# Mutations in a minibinder modelled against bacterial single-stranded DNA-binding protein

The starting design is a 92-residue minibinder that the model cannot place reliably on its target, a bacterial single-stranded DNA-binding protein.

Target sequence: MRGYSKVIIMGNLTRDPELKYLPSGTAVTSFTVAVSRNYVLQSGEQREETSFFSVIVWGKQAENCNQFLKKGSPVFVDGRLRQRSWEDKDGQRRSVVEIVGFTVQFLGGRPSPEQEFEEQEEIPLPEEELPF

Starting binder: GPLDAYSDEELEQMAREYLEDMPEDEVEYFLEYWEALGELAFGLFDPDGMSIDEMIAGYRKLAKETDNKYAKQDIENRISMLKYMREYQEQQ

Backbone model:
Amino acid sequence: MRGYSKVIIMGNLTRDPELKYLPSGTAVTSFTVAVSRNYVLQSGEQREETSFFSVIVWGKQAENCNQFLKKGSPVFVDGRLRQRSWEDKDGQRRSVVEIVGFTVQFLGGRPSPEQEFEEQEEIPLPEEELPF
Amino acid sequence: GPLDAYSDEELEQMAREYLEDMPEDEVEYFLEYWEALGELAFGLFDPDGMSIDEMIAGYRKLAKETDNKYAKQDIENRISMLKYMREYQEQQ
């Protein structure tokens, strides 16, 4: 039986997304989401804990993420966990857990008319629909 | 960046595996409602885009139109998160 994981996070991008197009024509975008937790110590002092989660998304929503998200953008991400492992330059085994995004919800206000991020109105679309 | 850790072939395979790992009921929900969810998710980029309250109303309408329990739960989670964000913004 294949395993299953599900994760939902909400937070802010730490920097602008990075976009790439694969040989198939599929877009893939990555970004990091800062998820903060605020609490008050018994002394009355306020503390903030921040976790950073890397997110990878494909397809149309990858294009939308790159077009409309920027550093600081609030987002909701629904996805799954994926671990990758590699050997670094010193021969040491490393591993990291990443989120493979199923959907992304933009959590901003209404867009400004003065956004400068695109002037092209036409995008070639594949005939087959993919969830990415 | 994180994409540099993967070859193009790995990224292509990960995209395909994502659908294969999804429960059939969830795939059915995704395919049936993807466009409508996308319109609600990206309506903020229209100059006359949606407020948080308008997004909540849109999600409530979608929830009434489906009997799929994954869809209903996902939509309710999105509504709850939007309500949380609205309250948080009012405190800022």

All structures and outcomes here are computed by structure prediction, and none is measured. Each variant is compared with the template, the best design up to that point. Mutations always refer to the binder.

## 1. P2I/A15L

P2I/A15L is predicted to be strongly advantageous and becomes the template. The binder now has a defined pose, with its loop residue I2 against target strand residues S30, S54 and I56, and L15 of helix 1 against target W58. Both larger hydrophobic side chains plausibly help cover this face, though their contributions are not separated.

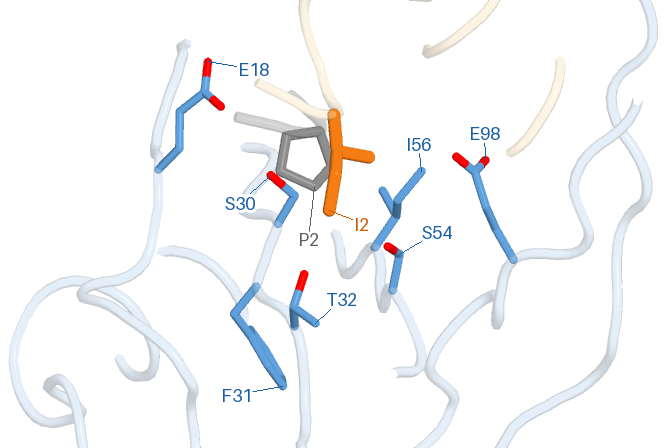
P2I near target S30, S54 and I56, with the old side chain gray, the new one orange and target residues blue. Dashes in these pictures mark polar contacts in a single prediction; only those that persist from model to model count as bonds in the text.

## 2. E35K

By the model, E35K is far less likely to bind, and it is discarded. The binder's loop glutamate lies against target K60, whereas with lysine no reliable pose emerges. Repulsion between the two lysines is a reasonable explanation.

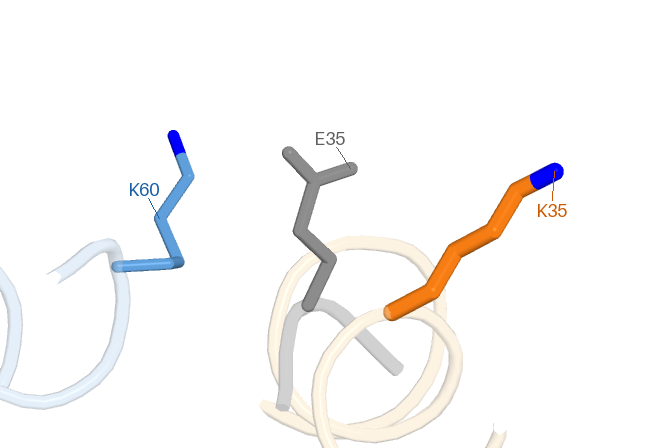
E35K beside target K60, with the variant laid onto the earlier pose.

## 3. E35G

E35G is predicted to be advantageous and is carried forward. Glycine gives up the contact with target K60 and only grazes target N64, while the pose shifts and binder W34 meets target F102. An acid is evidently unnecessary here. Glycine may let the loop settle without bringing a positive charge near target K60.

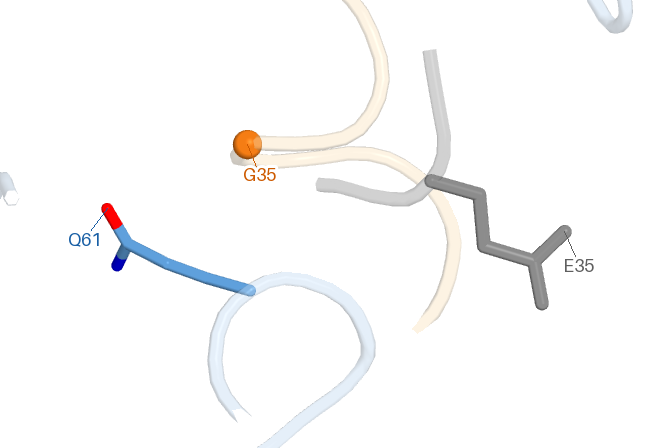
E35G near target Q61, with the old binder laid onto the new pose.

## 4. Y33K/D48W/L82Y

The model rates Y33K/D48W/L82Y as damaging, so the template stands. Binder position 33 loses its contact with target P131 and F132, and W48 merely brushes target F68 and the G108–R110 loop. In helix 5, Y82 stays against target Q105 and adds a hydrogen bond to the target F106 backbone, but binder Y59 loses its bond to Q105. Any of the three mutations could be responsible.

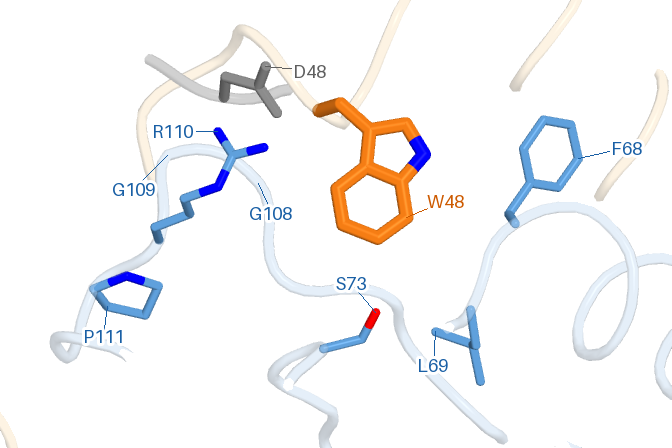
D48W near target F68, G108, G109 and R110.

## 5. M85V

M85V makes the binder more likely to bind, by the model, and is retained. Valine in helix 5 touches the same hydrophobic target residues as methionine: M10, F76 and L107. The contacts do not explain the gain, although a compact, less flexible side chain may fit this patch more easily.

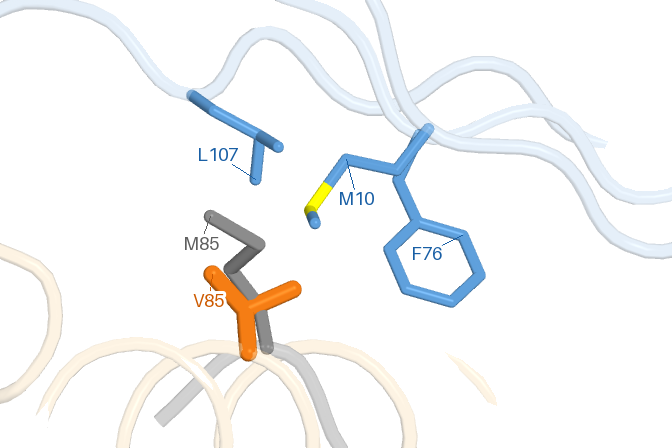
M85V at target M10, F76 and L107, with the old binder laid onto the new pose.

## 6. K69P

K69P is predicted to be tolerated, without benefit, and is not adopted. Neither residue at this helix 5 position makes lasting contact with the target, which may be why even proline has little effect.

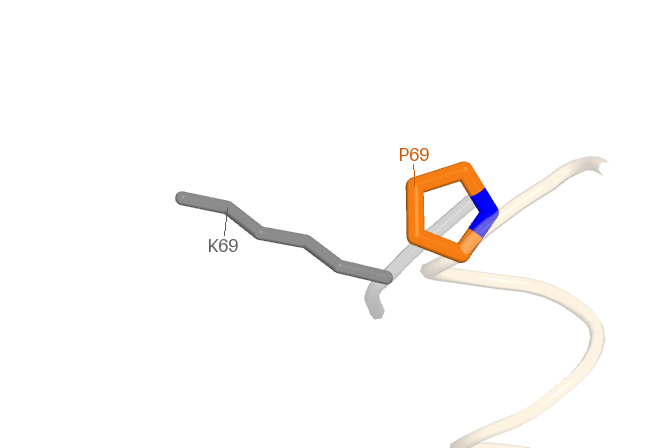
K69P, with no target residue close enough to be drawn.

## 7. Y18E/L37V/Y84I

An advantage is predicted for Y18E/L37V/Y84I, which becomes the template. In helix 1, E18 turns the tyrosine's contact with target R80 into a salt bridge while still touching target V100 and F102. Binder I84 keeps the contact with target F76, and position 37 remains off the interface. The backbones of binder L40 and A41 also gain hydrogen bonds to target Q105. Charge pairing is an appealing explanation, but Y18E is not tested alone.

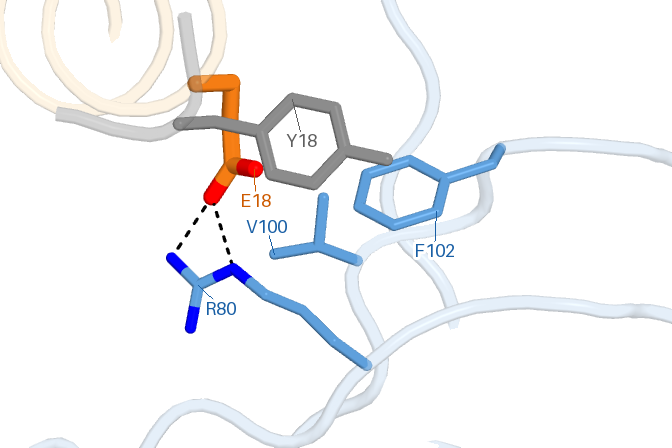
Y18E beside target R80, V100 and F102.

## 8. L31E/I84V

L31E/I84V is predicted to be damaging and is dropped. Binder position 31, in helix 2, loses its main-chain hydrogen bond with target K60, despite the new negative charge. The shorter V84 no longer reaches target F76, and binder N77 and R78 lose bonds to target D78 and Q61, respectively. Either mutation could loosen the fit.

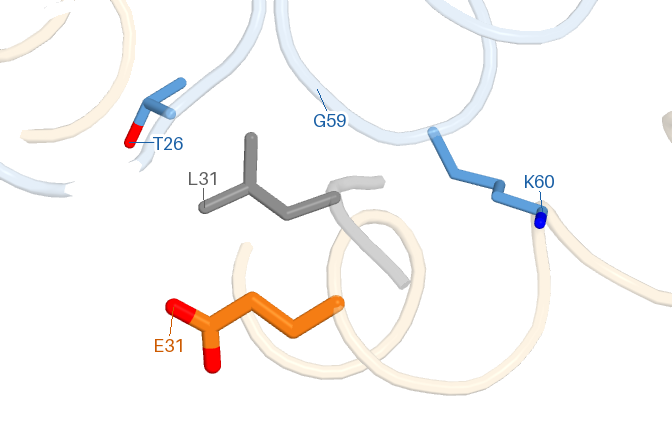
L31E near target T26, G59 and K60.

## 9. R78Y

With R78Y the binder is less likely to bind, by the model, and arginine stays. From helix 5, the arginine rests on target T103 and hydrogen-bonds to target Q61 and the V104 backbone. Tyrosine instead meets target I8, F76 and D78, bonding to the last. The pose shifts, and binder L40 and A41 lose their backbone bonds to the target's Q105–F106 segment. Arginine's reach and hydrogen-bond donors seem better suited to this site.

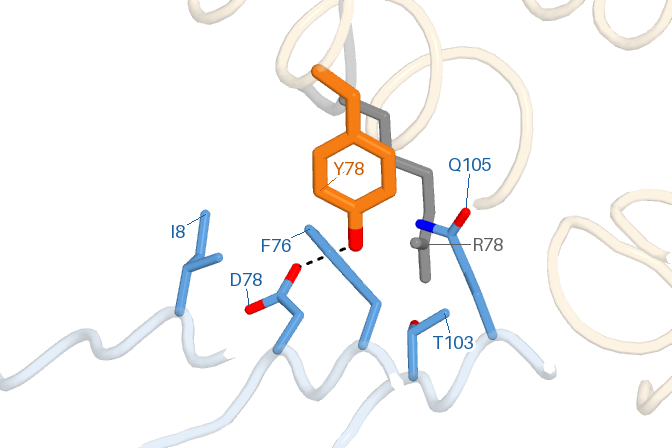
R78Y among target I8, F76, D78, T103 and Q105, with the old binder laid onto the new pose.

## 10. E17P/Y88R

The prediction for E17P/Y88R is severely damaging, and the pair is rejected. Binder position 17 loses its salt bridge with target R82, and R88 only skims the target M10 that tyrosine covers. Binder E12 and L15 also lose contacts with target S24 and T26. Proline may distort helix 1, and arginine is a poor partner for methionine, but the two effects cannot be separated.

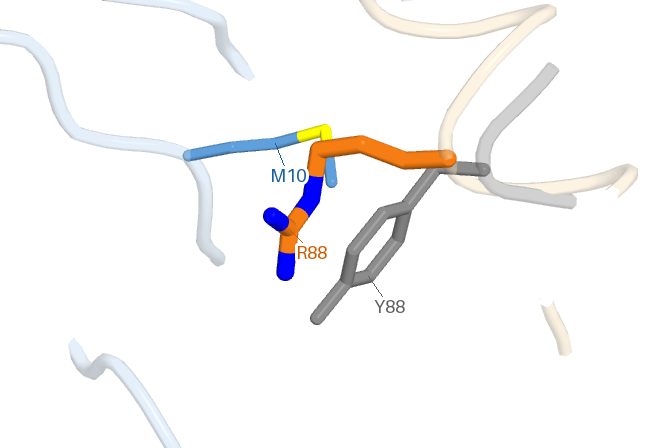
Y88R beside target M10, with the old binder laid onto the new pose.

## 11. D74L

D74L is damaging in the model and is set aside. The aspartate in helix 5 makes only marginal contact with target T103, and leucine has no stable partner. Binder W34 leaves target K60, and binder L40 and A41 lose their backbone bonds to target Q105, suggesting an indirect effect.

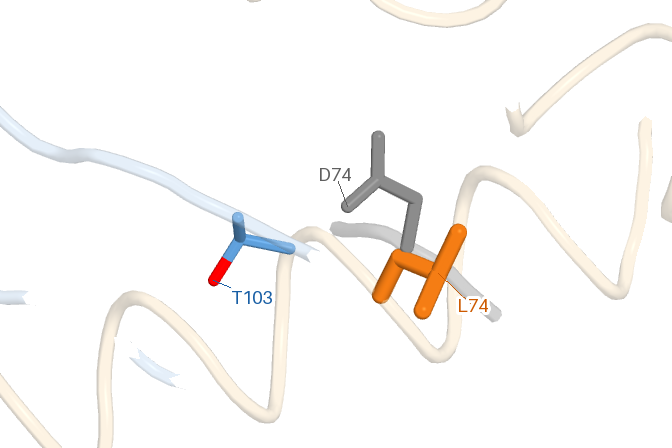
D74L near target T103.

## 12. E32Y

The model treats E32Y as neutral, leaving the template unchanged. Both side chains at this helix 2 position just graze target K60, so their charge appears unimportant. Target Q105 exchanges a hydrogen bond with binder L40 for one with binder R78.

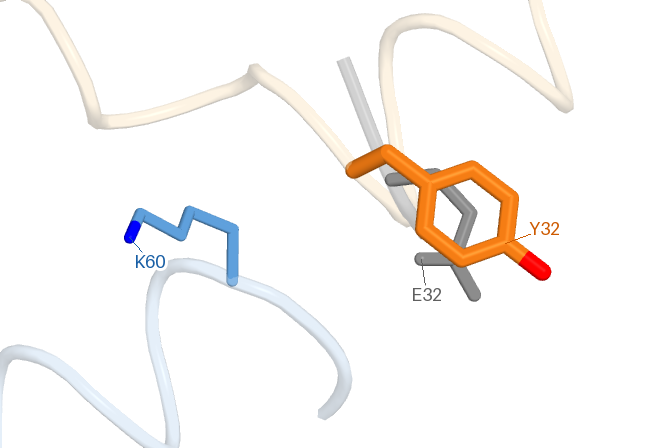
E32Y near target K60.

## 13. Q89F

Q89F is about as likely to bind as the template, by the model, and is not kept. The glutamine in helix 5 lightly touches target Q115, while phenylalanine finds no steady partner. The position seems too peripheral for added hydrophobic surface to help.

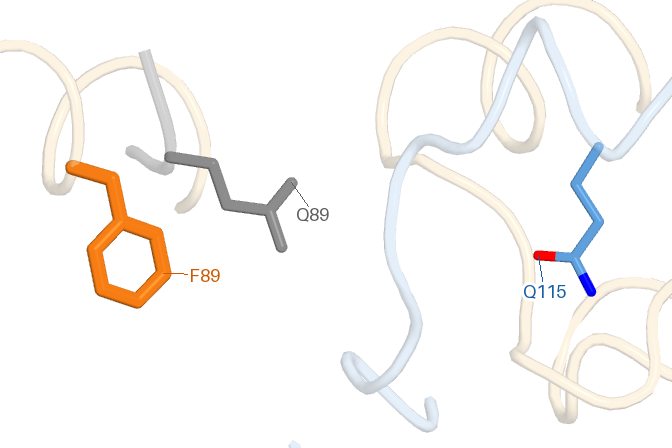
Q89F near target Q115.

## 14. I2H/E20Q

I2H/E20Q is predicted to be tolerated but does not replace the template. Histidine keeps the contacts with target S30, S54 and I56, loses target F31, and adds hydrogen bonds with target E98 and, through its backbone, target E18. Binder position 20 remains at the fringe of target R2. Binder D46, G49 and E54 all lose their links to target R110, so gains and losses may offset each other.

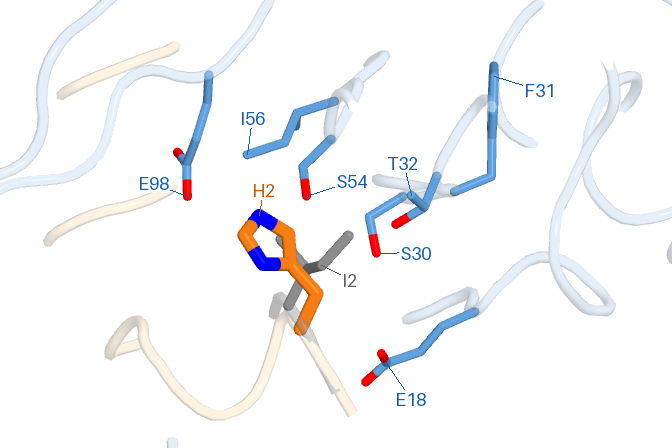
I2H near target E18, S30, S54, I56 and E98.

## 15. D4K/M14L

No clear change is predicted for D4K/M14L, and the template is retained. Lysine removes the like-charge pairing of binder D4 with target E18 but gains no partner. In helix 1, leucine touches target W58 and R82 just as methionine does. Binder E17 loses its salt bridge with target R82 at no net cost, suggesting that this bridge is not essential.

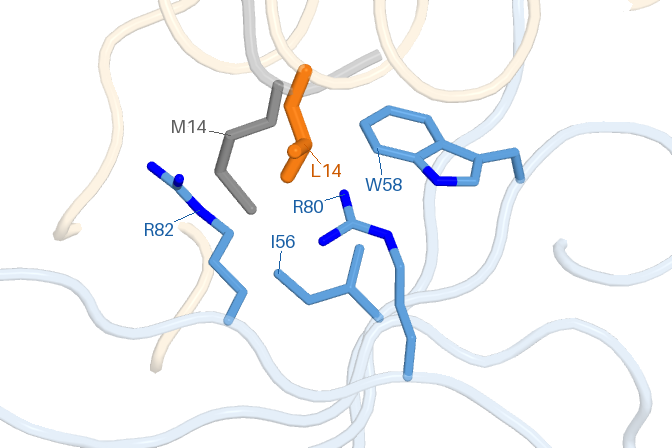
M14L beside target W58 and R82.

## 16. A5W/E12I/F42W

A5W/E12I/F42W is less likely to bind, by the model, and is not carried forward. Binder W5 contacts target R84, as alanine does. Isoleucine at binder position 12 cannot make glutamate's hydrogen bonds to target S24. In helix 3, W42 leaves the site formed by target N64, C65, F68 and L69 for target F106, and the pose shifts. Lost polar bonds and an oversized ring are both plausible causes.

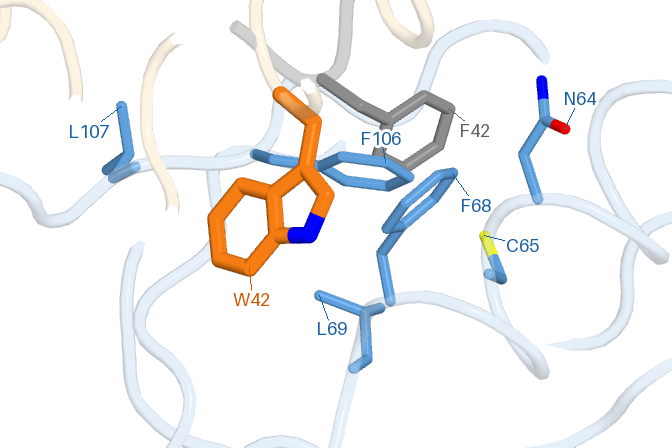
F42W near target N64, C65, F68, L69 and F106.

## 17. L15A/D48T

The model finds L15A/D48T damaging, so neither mutation is adopted. Alanine still touches target W58 but no longer reaches target T26, and binder L3 loses target K20. Binder position 48 stays at the edge of target R110. Reduced packing by helix 1 is a likely cause, although the lost negative charge may also matter.

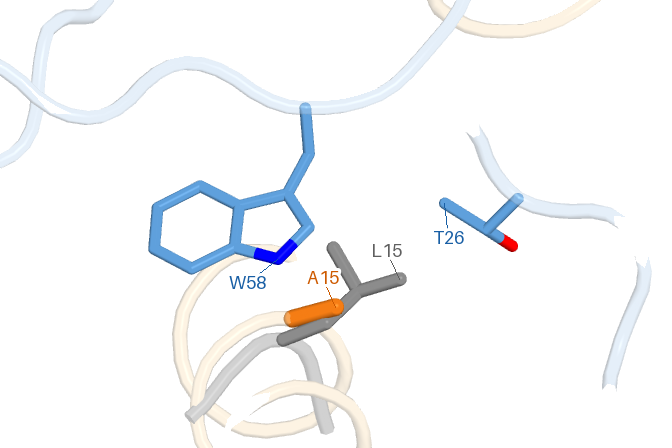
L15A beside target T26 and W58.

## 18. I2P/L15A

I2P/L15A, which restores two starting residues, is predicted to be damaging and is discarded. Proline makes only glancing contact with target E18 and S30, giving up target F31, S54 and I56, while alanine again loses target T26. This agrees with the first variant, although a pose now survives, perhaps supported by the other retained mutations.

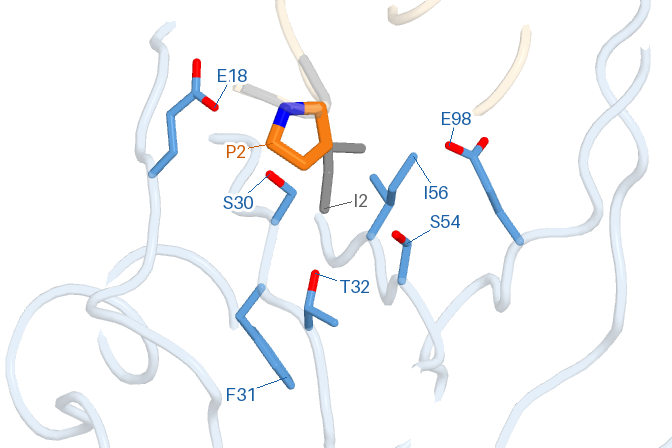
I2P near target E18, S30, S54 and I56.

## 19. D21E/L82F

For D21E/L82F the predicted effect is damaging, and the template stands. Binder E21 preserves the salt bridge with target R2. Binder F82 adds target L107 to its contact with target Q105, but the pose shifts and binder L40 and A41 lose their backbone bonds to Q105. Both variants with an aromatic residue at position 82 fare worse, hinting at crowding, though each carries other mutations.

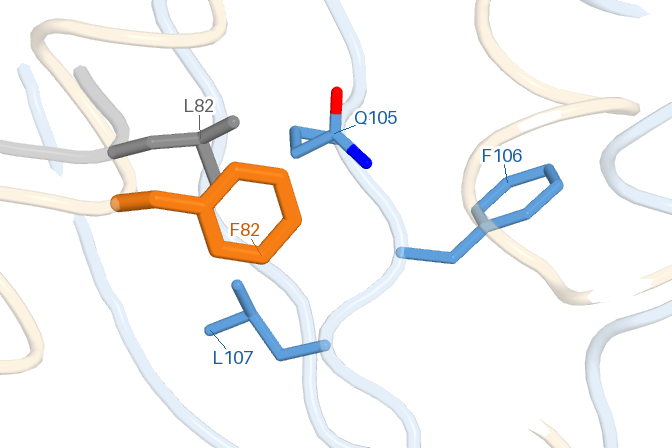
L82F near target Q105, F106 and L107.

## The best design and what the target favors

The best design is variant 7, which carries P2I/A15L/Y18E/E35G/L37V/Y84I/M85V relative to the start. Its interface is confidently modelled, and it is predicted to be far more likely to bind than the starting design.

Final binder: GILDAYSDEELEQMLREELEDMPEDEVEYFLEYWGAVGELAFGLFDPDGMSIDEMIAGYRKLAKETDNKYAKQDIENRISMLKIVREYQEQQ

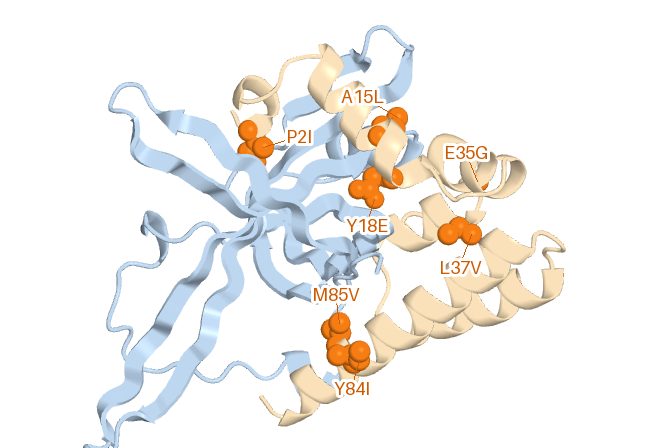
The final complex, with the target pale blue, the binder pale orange and side chains that differ from the start shown as orange spheres.

The predictions favor covering two patches on the target. Around target S30, I56 and W58, they favor a sizeable residue at binder position 2 (isoleucine, with histidine tolerated), leucine at 15, and methionine or leucine at 14. Around target M10, F76 and L107, they favor valine at binder position 85, the clearest single hydrophobic improvement, alongside I84 and Y88. Binder F42 occupies a further site beside target F68 and L69.

Polar contacts complete the modelled interface. Binder R78 bonds to target Q61 and the V104 backbone, and the backbones of binder L40 and A41 engage the target's Q105–F106 segment. Glutamates at binder positions 12, 17 and 18 suit target S24, R82 and R80, respectively, though none is tested alone. Glycine is the preferred residue of those tried at binder position 35.

The predictions argue most directly against lysine at binder position 35, tyrosine at 78 and leucine at 74. Combined mutations also suggest avoiding proline at 17, arginine at 88, smaller side chains at 15 and 84, and bulkier rings at 42 and 82. The substitutions tried at peripheral positions 32, 69 and 89 bring no predicted gain.